The site on this VapC family toxin, from Aurantimonadaceae, mixes hydrophobic helix surfaces with many charged side chains. A binder has to cover the greasy patches without leaving charges cut off from both water and a partner.

Target sequence: MRHPSVYLDTNIVIRLIEYRDEEVQAFLRSIHTRDGMVVSSELTPAEALVLPIKERDHELVAHYEDFLSTEVGIVIVPVSRTVLRRCAELRAEFGGRTPDAIHVASAIEPECQYFLTADRRIRAPTTLEMLDIGTLQDWSASP

Starting minibinder, 90 residues: SAEDERMVAMYQAEGERLKAQLHEVEALLAAAGGADTPETRRLRARKKQLQQDFMYALLRYLQHIPPKAKTPEGIKERERKHAEAYGYPQ

Predicted complex (target, then binder):
Amino acid sequence: MRHPSVYLDTNIVIRLIEYRDEEVQAFLRSIHTRDGMVVSSELTPAEALVLPIKERDHELVAHYEDFLSTEVGIVIVPVSRTVLRRCAELRAEFGGRTPDAIHVASAIEPECQYFLTADRRIRAPTTLEMLDIGTLQDWSASP
Amino acid sequence: SAEDERMVAMYQAEGERLKAQLHEVEALLAAAGGADTPETRRLRARKKQLQQDFMYALLRYLQHIPPKAKTPEGIKERERKHAEAYGYPQ
């Protein structure tokens, strides 16, 4: 049986940590029930922490860091030269912004099956299935 | 919200217990030196389960603290502030 691997972009992590998005939580449970891997990037804390740090919300910073850690079993892809070269290749082919392409490249590096995002404009190779948060209800019934 | 405080303390204690168990399993795996035996396979499965349990302990803890926004308008404003802060205005 194939194990679903899913990449979470920054906005998905924000929805999970700050809004307790029930659809994202159900999705994560379905991934773990199917023995899947949850992936993000070192870019994710670089983006998500800016506002909490500006607000001096030390507890919220700690919550993001607790979630974006190997202790919870999330694979955190470093922003390596390999990732950055792929970022450039993606932008040459699809256009888009550098940070979005870093996220897509970080999903490709560990060969994720799914890329979960709230931004329908992000484009990626067909080997990576782009999931909009609006389609997550199909996953919530998985045992 | 005495109930929320009780639940927070309960999930924090669960997190500490899970961390301790995770460290024990990691030490046993390190002592095994990368061996691939029925025992080390069971330890790796245990480690994976502990990591997942720790994620859900964190998520349940978060359910008992105040969210930054609840209404659709508040959530949209919070998302805008995030995008503005890290430099990707929409």
């Amino acid at each position: 049986m194939r194990h679903p691997s899913v990449y979470l972009d920054t906005n998905i992590v924000i929805r999970l940590i700050e809004y307790r998005d029930e659809e994202v939580q159900a999705f994560l449970r379905s991934i773990h029930t199917r023995d899947g891997m949850v992936v993000s990037s070192e870019l994710t804390p670089a983006e998500a922490l800016v506002l909490p740090i500006k607000e001096r919300d030390h507890e919220l910073v700690a919550h993001y860091e607790d979630f974006l850690s190997t202790e919870v079993g999330i694979v955190i892809v470093p922003v390596s030269r390999t990732v950055l070269r792929r970022c450039a290749e993606l932008r040459a082919e699809f256009g888009g912004r550098t940070p979005d392409a870093i996220h897509v490249a970080s999903a490709i590096e560990p060969e994720c099956q799914y890329f979960l995002t709230a931004d329908r404009r992000i484009r990626a190779p067909t080997t990576l299935e782009m999931l909009d948060i609006g389609t997550l209800q199909d996953w919530s019934a998985s045992p | 919200s005495a109930e929320d405080e009780r639940m927070v303390a309960m999930y924090q204690a669960e997190g500490e217990r899970l961390k301790a168990q995770l460290h024990e399993v990691e030490a046993l795996l390190a002592a095994a030196g990368g061996a691939d035996t029925p025992e080390t396979r069971r330890l790796r499965a245990r480690k994976k389960q502990l990591q997942q349990d720790f994620m859900y302990a964190l998520l349940r803890y978060l359910q008992h603290i105040p969210p930054k926004a609840k209404t659709p308008e508040g959530i949209k404003e919070r998302e805008r502030k995030h995008a503005e802060a890290y430099g990707y205005p929409q």

However believable they seem, the structures and binding effects described here are computed predictions, not measurements. Each variant substitutes binder residues in the working design, the best so far, and is compared with it.

## Variant 1

Binder Arg78, in helix 3, forms salt bridges with target Glu18 and Glu55 and lies against Tyr19 and Leu51. What does R78L do?

The score is essentially unchanged, so arginine stays. Leucine meets target Ile14 and Glu18, and this packing may offset the lost bridges.

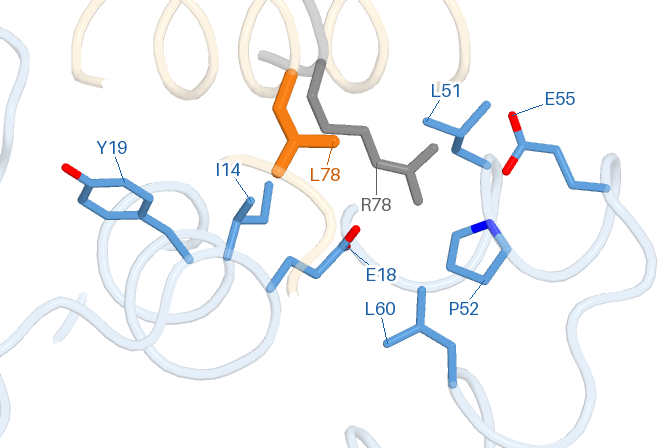
R78L near target Glu18 and Glu55, with the old side chain gray, the new one orange and target residues blue. Each close-up shows one of several predicted models, with close polar atoms joined by dashes; the text follows the consensus of the predictions, so the two can differ.

## Variant 2

Binder Gln52, in helix 2, rests on target His32. How does Q52F compare?

It scores about the same and is not kept. Phenylalanine also touches target His32, but binder Tyr56 loses its hydrogen bond there, perhaps cancelling any gain.

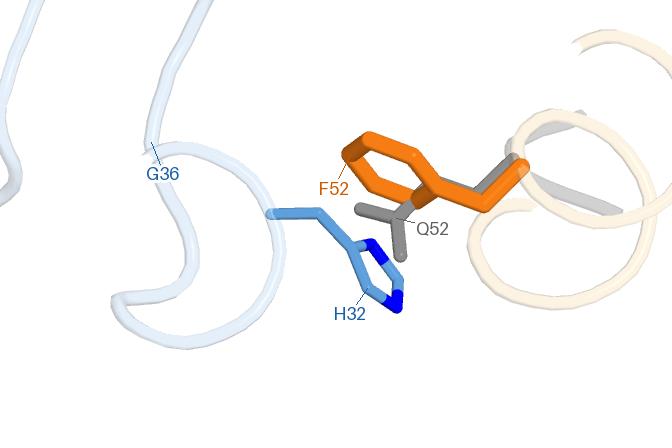
Q52F beside target His32 and Gly36.

## Variant 3

The backbone of binder loop residue Ile65 hydrogen-bonds to target Arg20, while binder Tyr86, in helix 3, covers target Glu47 and Val50. What follows from I65D/Y86H?

The pair is inferior by the score and is dropped. Histidine keeps tyrosine's partners. Aspartate gains a salt bridge to target Arg20 but approaches Glu59, a possible repulsion, though neither substitution is isolated.

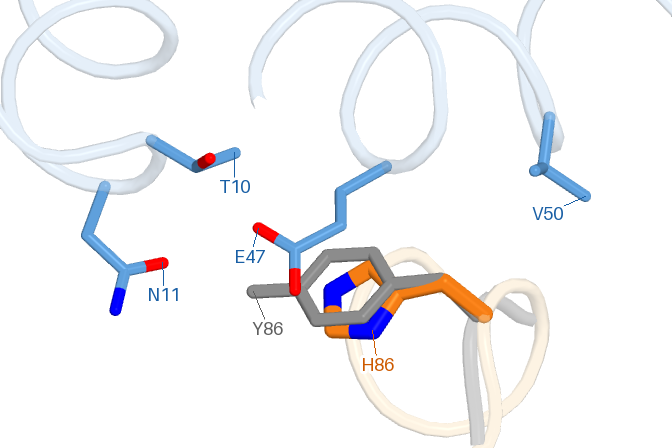
Y86H near target Glu47 and Val50.

## Variant 4

Binder Arg78 still bridges target Glu18 and Glu55. How does R78T fare?

By the score it is inferior, and arginine remains. Threonine touches only target Tyr19, and probably offers too little packing to replace the bridges as leucine seems to.

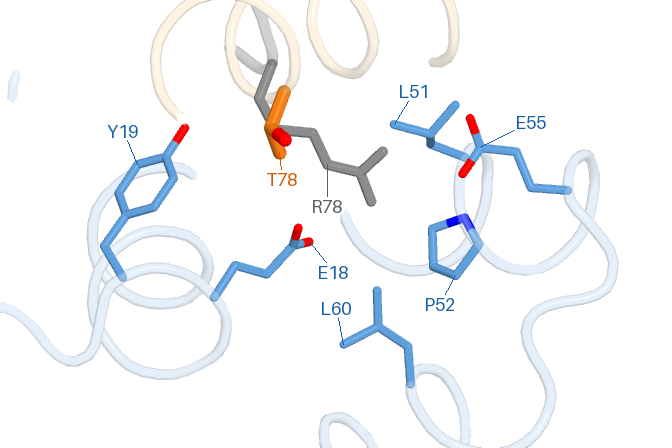
R78T among target Glu18, Tyr19 and Glu55.

## Variant 5

Binder Gln51, in helix 2, hydrogen-bonds to the backbone of target Thr70 and lines Glu71 through Gly73; binder Tyr86 covers target Glu47 and Val50. What about Q51K/Y86R?

The result is level, leaving the working design in place. Lysine preserves the backbone bond, and arginine exchanges target Val50 for a Glu47 salt bridge and an Asn11 hydrogen bond, plausibly an even trade.

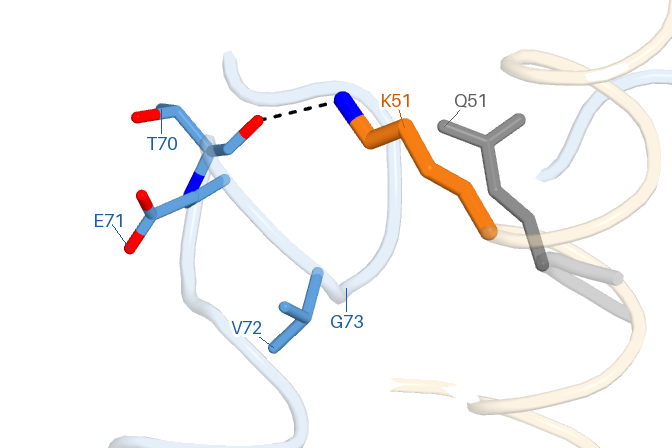
Q51K along target Thr70, Glu71 and Val72.

## Variant 6

In helix 2, binder Phe54 touches target Glu71 and Val72, and binder Leu62 touches target Ile17, Arg20 and His63. Does F54L/L62M matter?

The score hardly moves, and neither is adopted. A backbone bond to target Arg20 disappears, but both side chains keep their packing partners, suggesting tolerance for different hydrophobic shapes.

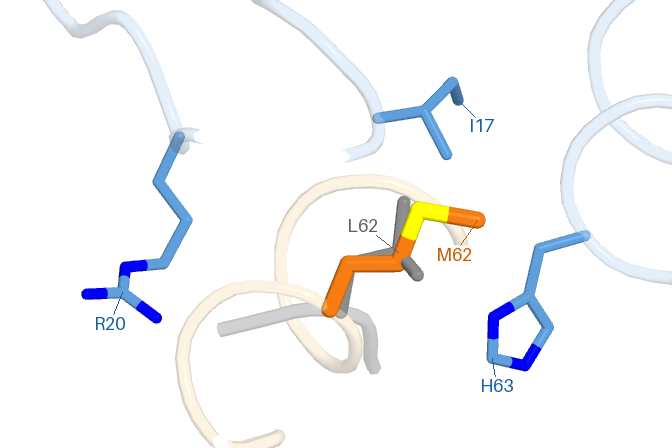
L62M near target Ile17, Arg20 and His63.

## Variant 7

Binder Ile75, in helix 3, leans on target Tyr19. What does I75T bring?

It roughly ties, so isoleucine stays. Threonine keeps the contact and adds a backbone hydrogen bond, possibly balancing one lost between binder Lys68 and target Glu18.

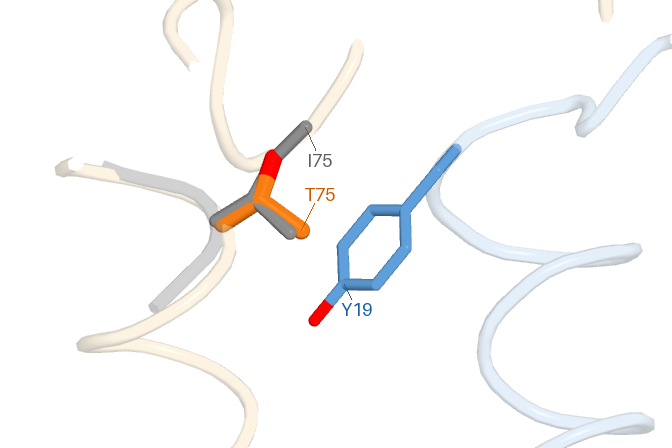
I75T beside target Tyr19.

## Variant 8

Binder Gln51 hydrogen-bonds to the backbone of target Thr70, and binder Gln63, further along helix 2, to target Gln25. Where does Q51M/Q63E rank?

It is inferior by the score and is discarded. Glutamate switches to a salt bridge with target Arg29, while methionine touches only Gly73. Losing the Thr70 bond, which lysine preserves, may contribute, but either substitution could be responsible.

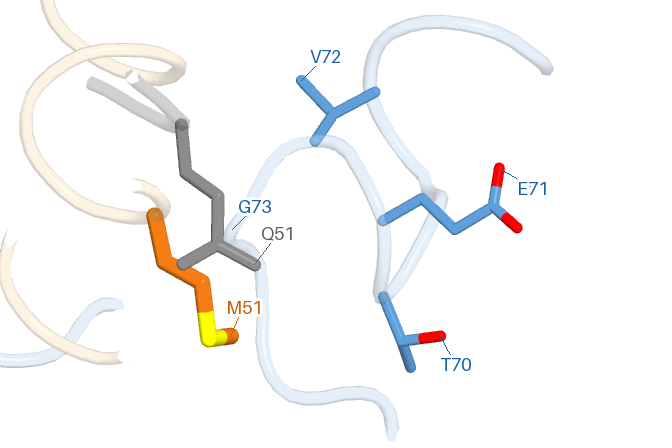
Q51M near target Thr70 and Gly73.

## Variant 9

Binder Phe54 contacts target Glu71 and Val72; binder Glu79, in helix 3, pairs with target Arg15 and touches Tyr19. What comes of F54M/E79Q?

This variant is superior by the score and becomes the working design. Methionine retains only target Glu71, and glutamine merely grazes Arg15 and Tyr19. These sparser contacts do not explain the gain, and neither substitution can be credited alone.

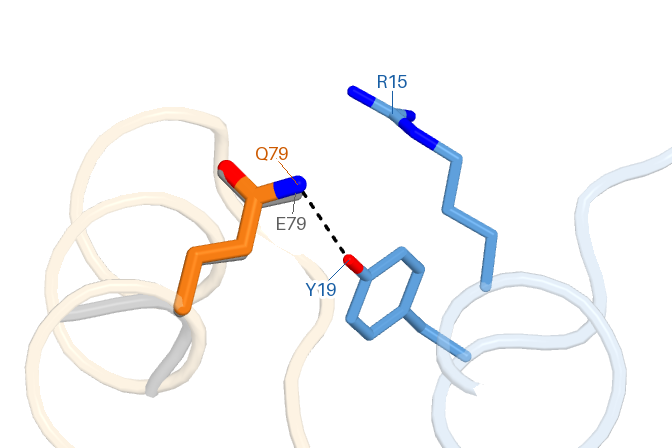
E79Q near target Arg15 and Tyr19.

## Variant 10

Binder Arg78 bridges target Glu18 and Glu55 and rests on Leu51. What happens with R78K?

Lysine is inferior by the score and is not retained. It keeps both bridges and touches target Tyr19 and Leu51, so the contacts leave the loss unexplained. Given that leucine ties, charge alone seems not to govern this position.

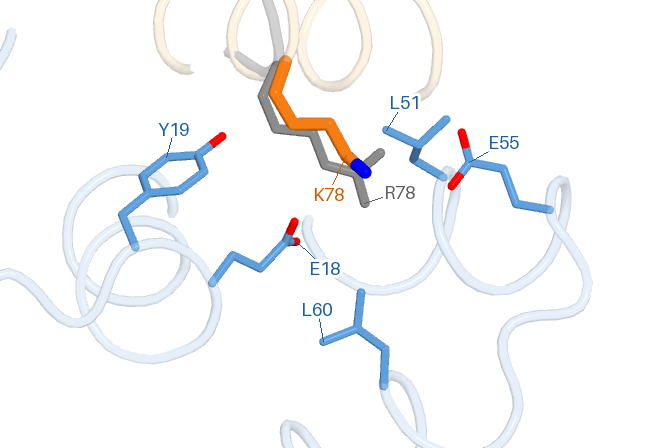
R78K near target Glu18, Leu51 and Glu55.

## Variant 11

Binder Lys19, in helix 1, now forms a salt bridge with target Glu71, and binder Ile75 meets target Tyr19. How does K19E/I75W perform?

Inferior by the score, it is set aside. Tryptophan spreads across target Ile14, Arg15 and Tyr19, but glutamate finds no lasting partner. Charge reversal beside target Glu71 is a plausible cost, although the bulky ring could also matter.

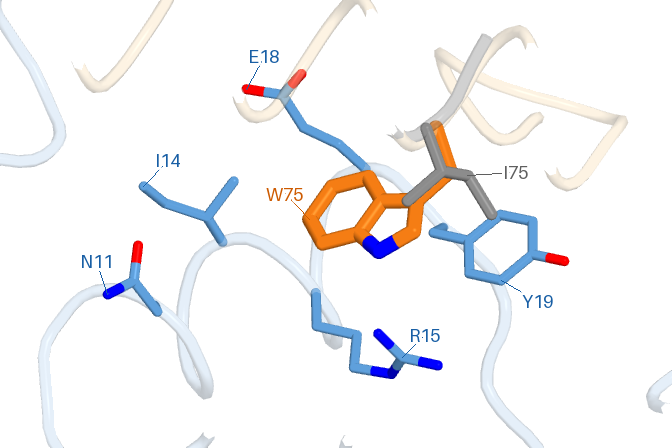
I75W near target Ile14, Arg15 and Tyr19.

## Variant 12

Binder Lys48, in helix 2, pairs with target Asp35. What is the effect of K48R?

The two score alike, and lysine stays. Arginine holds no steady contact, which suggests that this salt bridge contributes little.

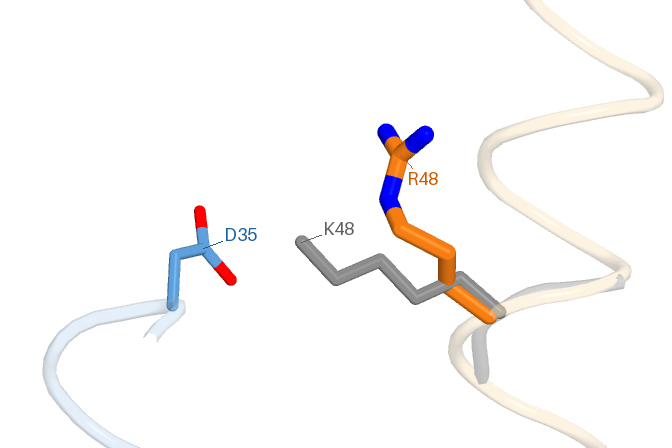
K48R near target Asp35.

## Variant 13

Binder Gln79 only brushes target Arg15 and Tyr19. Does Q79I shift the ranking?

There is no appreciable change, so glutamine remains. Isoleucine settles against target Ile14 and Arg15, but extra packing here apparently adds little.

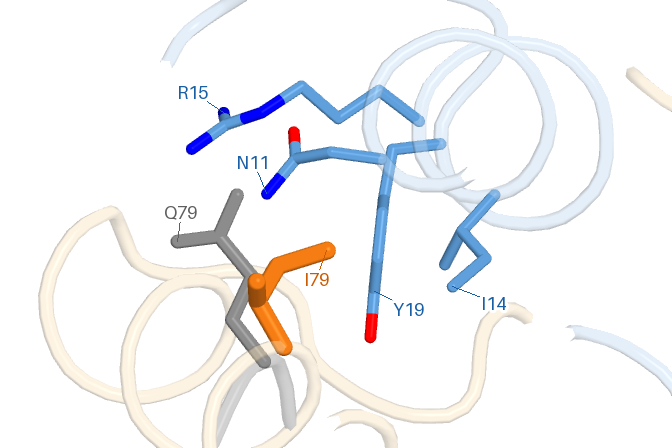
Q79I beside target Ile14 and Arg15.

## Variant 14

In helix 2, binder Leu58 lies on target Asp66 and Phe67, while binder Leu59 skims target Leu16 and Gln25. What does L58Q/L59A yield?

The score is comparable, and both leucines stay. Glutamine retains target Phe67, and alanine makes a backbone hydrogen bond with Gln25. Contacts form and break elsewhere, so the interface may compensate by shifting.

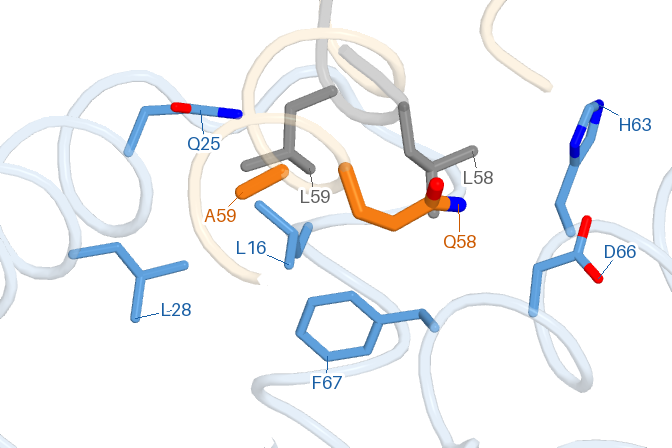
L58Q/L59A near target Leu16, Gln25, Asp66 and Phe67.

## Variant 15

Binder Tyr86 now touches target Thr10, Glu47 and Val50. How does Y86N turn out?

By the score it is superior, and it joins the working design. Asparagine sits against target Glu47 and hydrogen-bonds to its backbone. The short amide may suit this spot because of that bond, which tyrosine, histidine and arginine do not make.

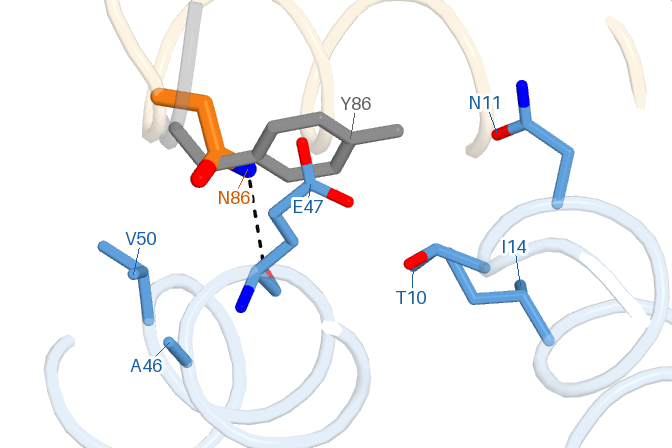
Y86N near target Thr10, Glu47 and Val50.

## Variant 16

Binder Gln52 touches target His32, and binder loop residue Pro66 scarcely reaches target Arg20. What results from Q52V/P66Y?

The combination is inferior by the score and goes no further. Valine keeps target His32, and tyrosine hydrogen-bonds to His63. However, binder Leu62 and Ile65 lose their backbone bonds to target Arg20, so replacing the rigid proline may unsettle the loop, though valine's share is unknown.

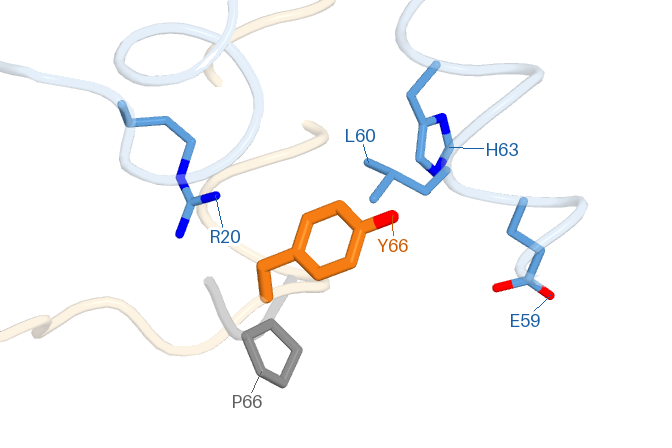
P66Y near target Arg20 and His63.

## Variant 17

In helix 2, binder Met54 contacts target Glu71, and binder Tyr61 lies against target His63. How does M54T/Y61K compare?

The pair is superior by the score and is carried forward. Threonine touches target Val72, while lysine only grazes His63 and Asp66. Binder Lys19 gains a salt bridge to target Asp66, so better charge matching is a possible reason, with the credit belonging to the pair.

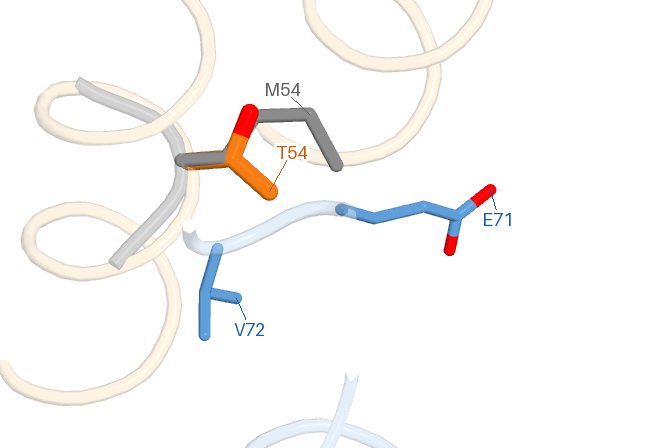
M54T beside target Glu71 and Val72.

## Variant 18

Binder Gln52 rests on target His32, and binder Leu59 on target Leu16. What does Q52K/L59F do?

The score holds about steady, and the working design stands. Lysine keeps target His32, and phenylalanine reaches Leu16, Gln25, Leu28 and Phe67. The contacts do not show why this broader packing brings no net benefit.

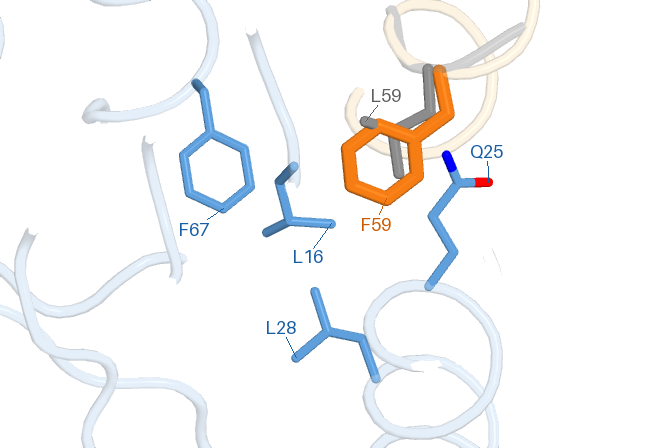
L59F among target Leu16, Gln25, Leu28 and Phe67.

## What the predictions favor

The best design overall carries M54T/Y61K/E79Q/Y86N. It is far superior to the start by the score, and its interface is predicted with confidence.

Final sequence: SAEDERMVAMYQAEGERLKAQLHEVEALLAAAGGADTPETRRLRARKKQLQQDTMYALLRKLQHIPPKAKTPEGIKERQRKHAEANGYPQ

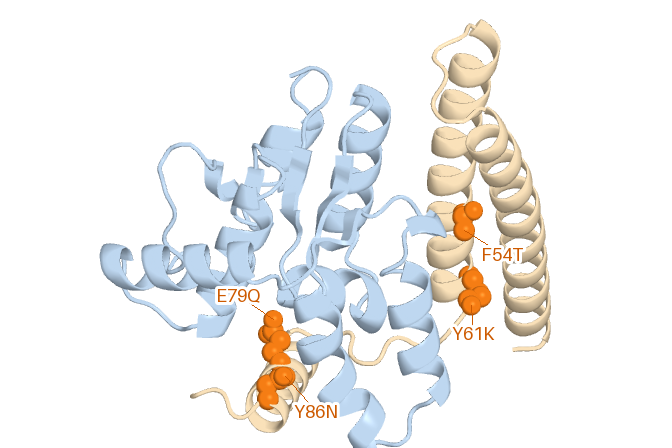
The final complex, with the target pale blue, the binder pale orange and side chains that differ from the start as orange spheres.

In the modelled interface, binder Met55, Leu58, Leu59 and Leu62 lay a hydrophobic strip over target Leu16, Ile17, Phe67, Val72 and Ile74, although binder positions 58, 59 and 62 tolerate change. Binder Tyr56, His82 and Tyr88, none of them varied, hydrogen-bond to target His32, Glu18 and Glu47, respectively.

On the binder, the predictions most clearly favor asparagine at 86, which reaches the target backbone, and arginine at 78, where leucine is comparable but lysine and threonine are inferior. Paired substitutions support threonine at 54 with lysine at 61, and an uncharged residue at 79. Less directly, they favor keeping lysine at 19, a hydrogen-bond donor at 51, and the Ile65–Pro66 loop against target Arg20.

The predictions caution against acidic side chains near target Glu59 or Glu71, though that evidence also comes from pairs. They give no reward for added aromatic bulk at binder positions 52, 59, 66 or 75 in the variants tried, and appear to favor well-placed polar groups over simply covering more surface.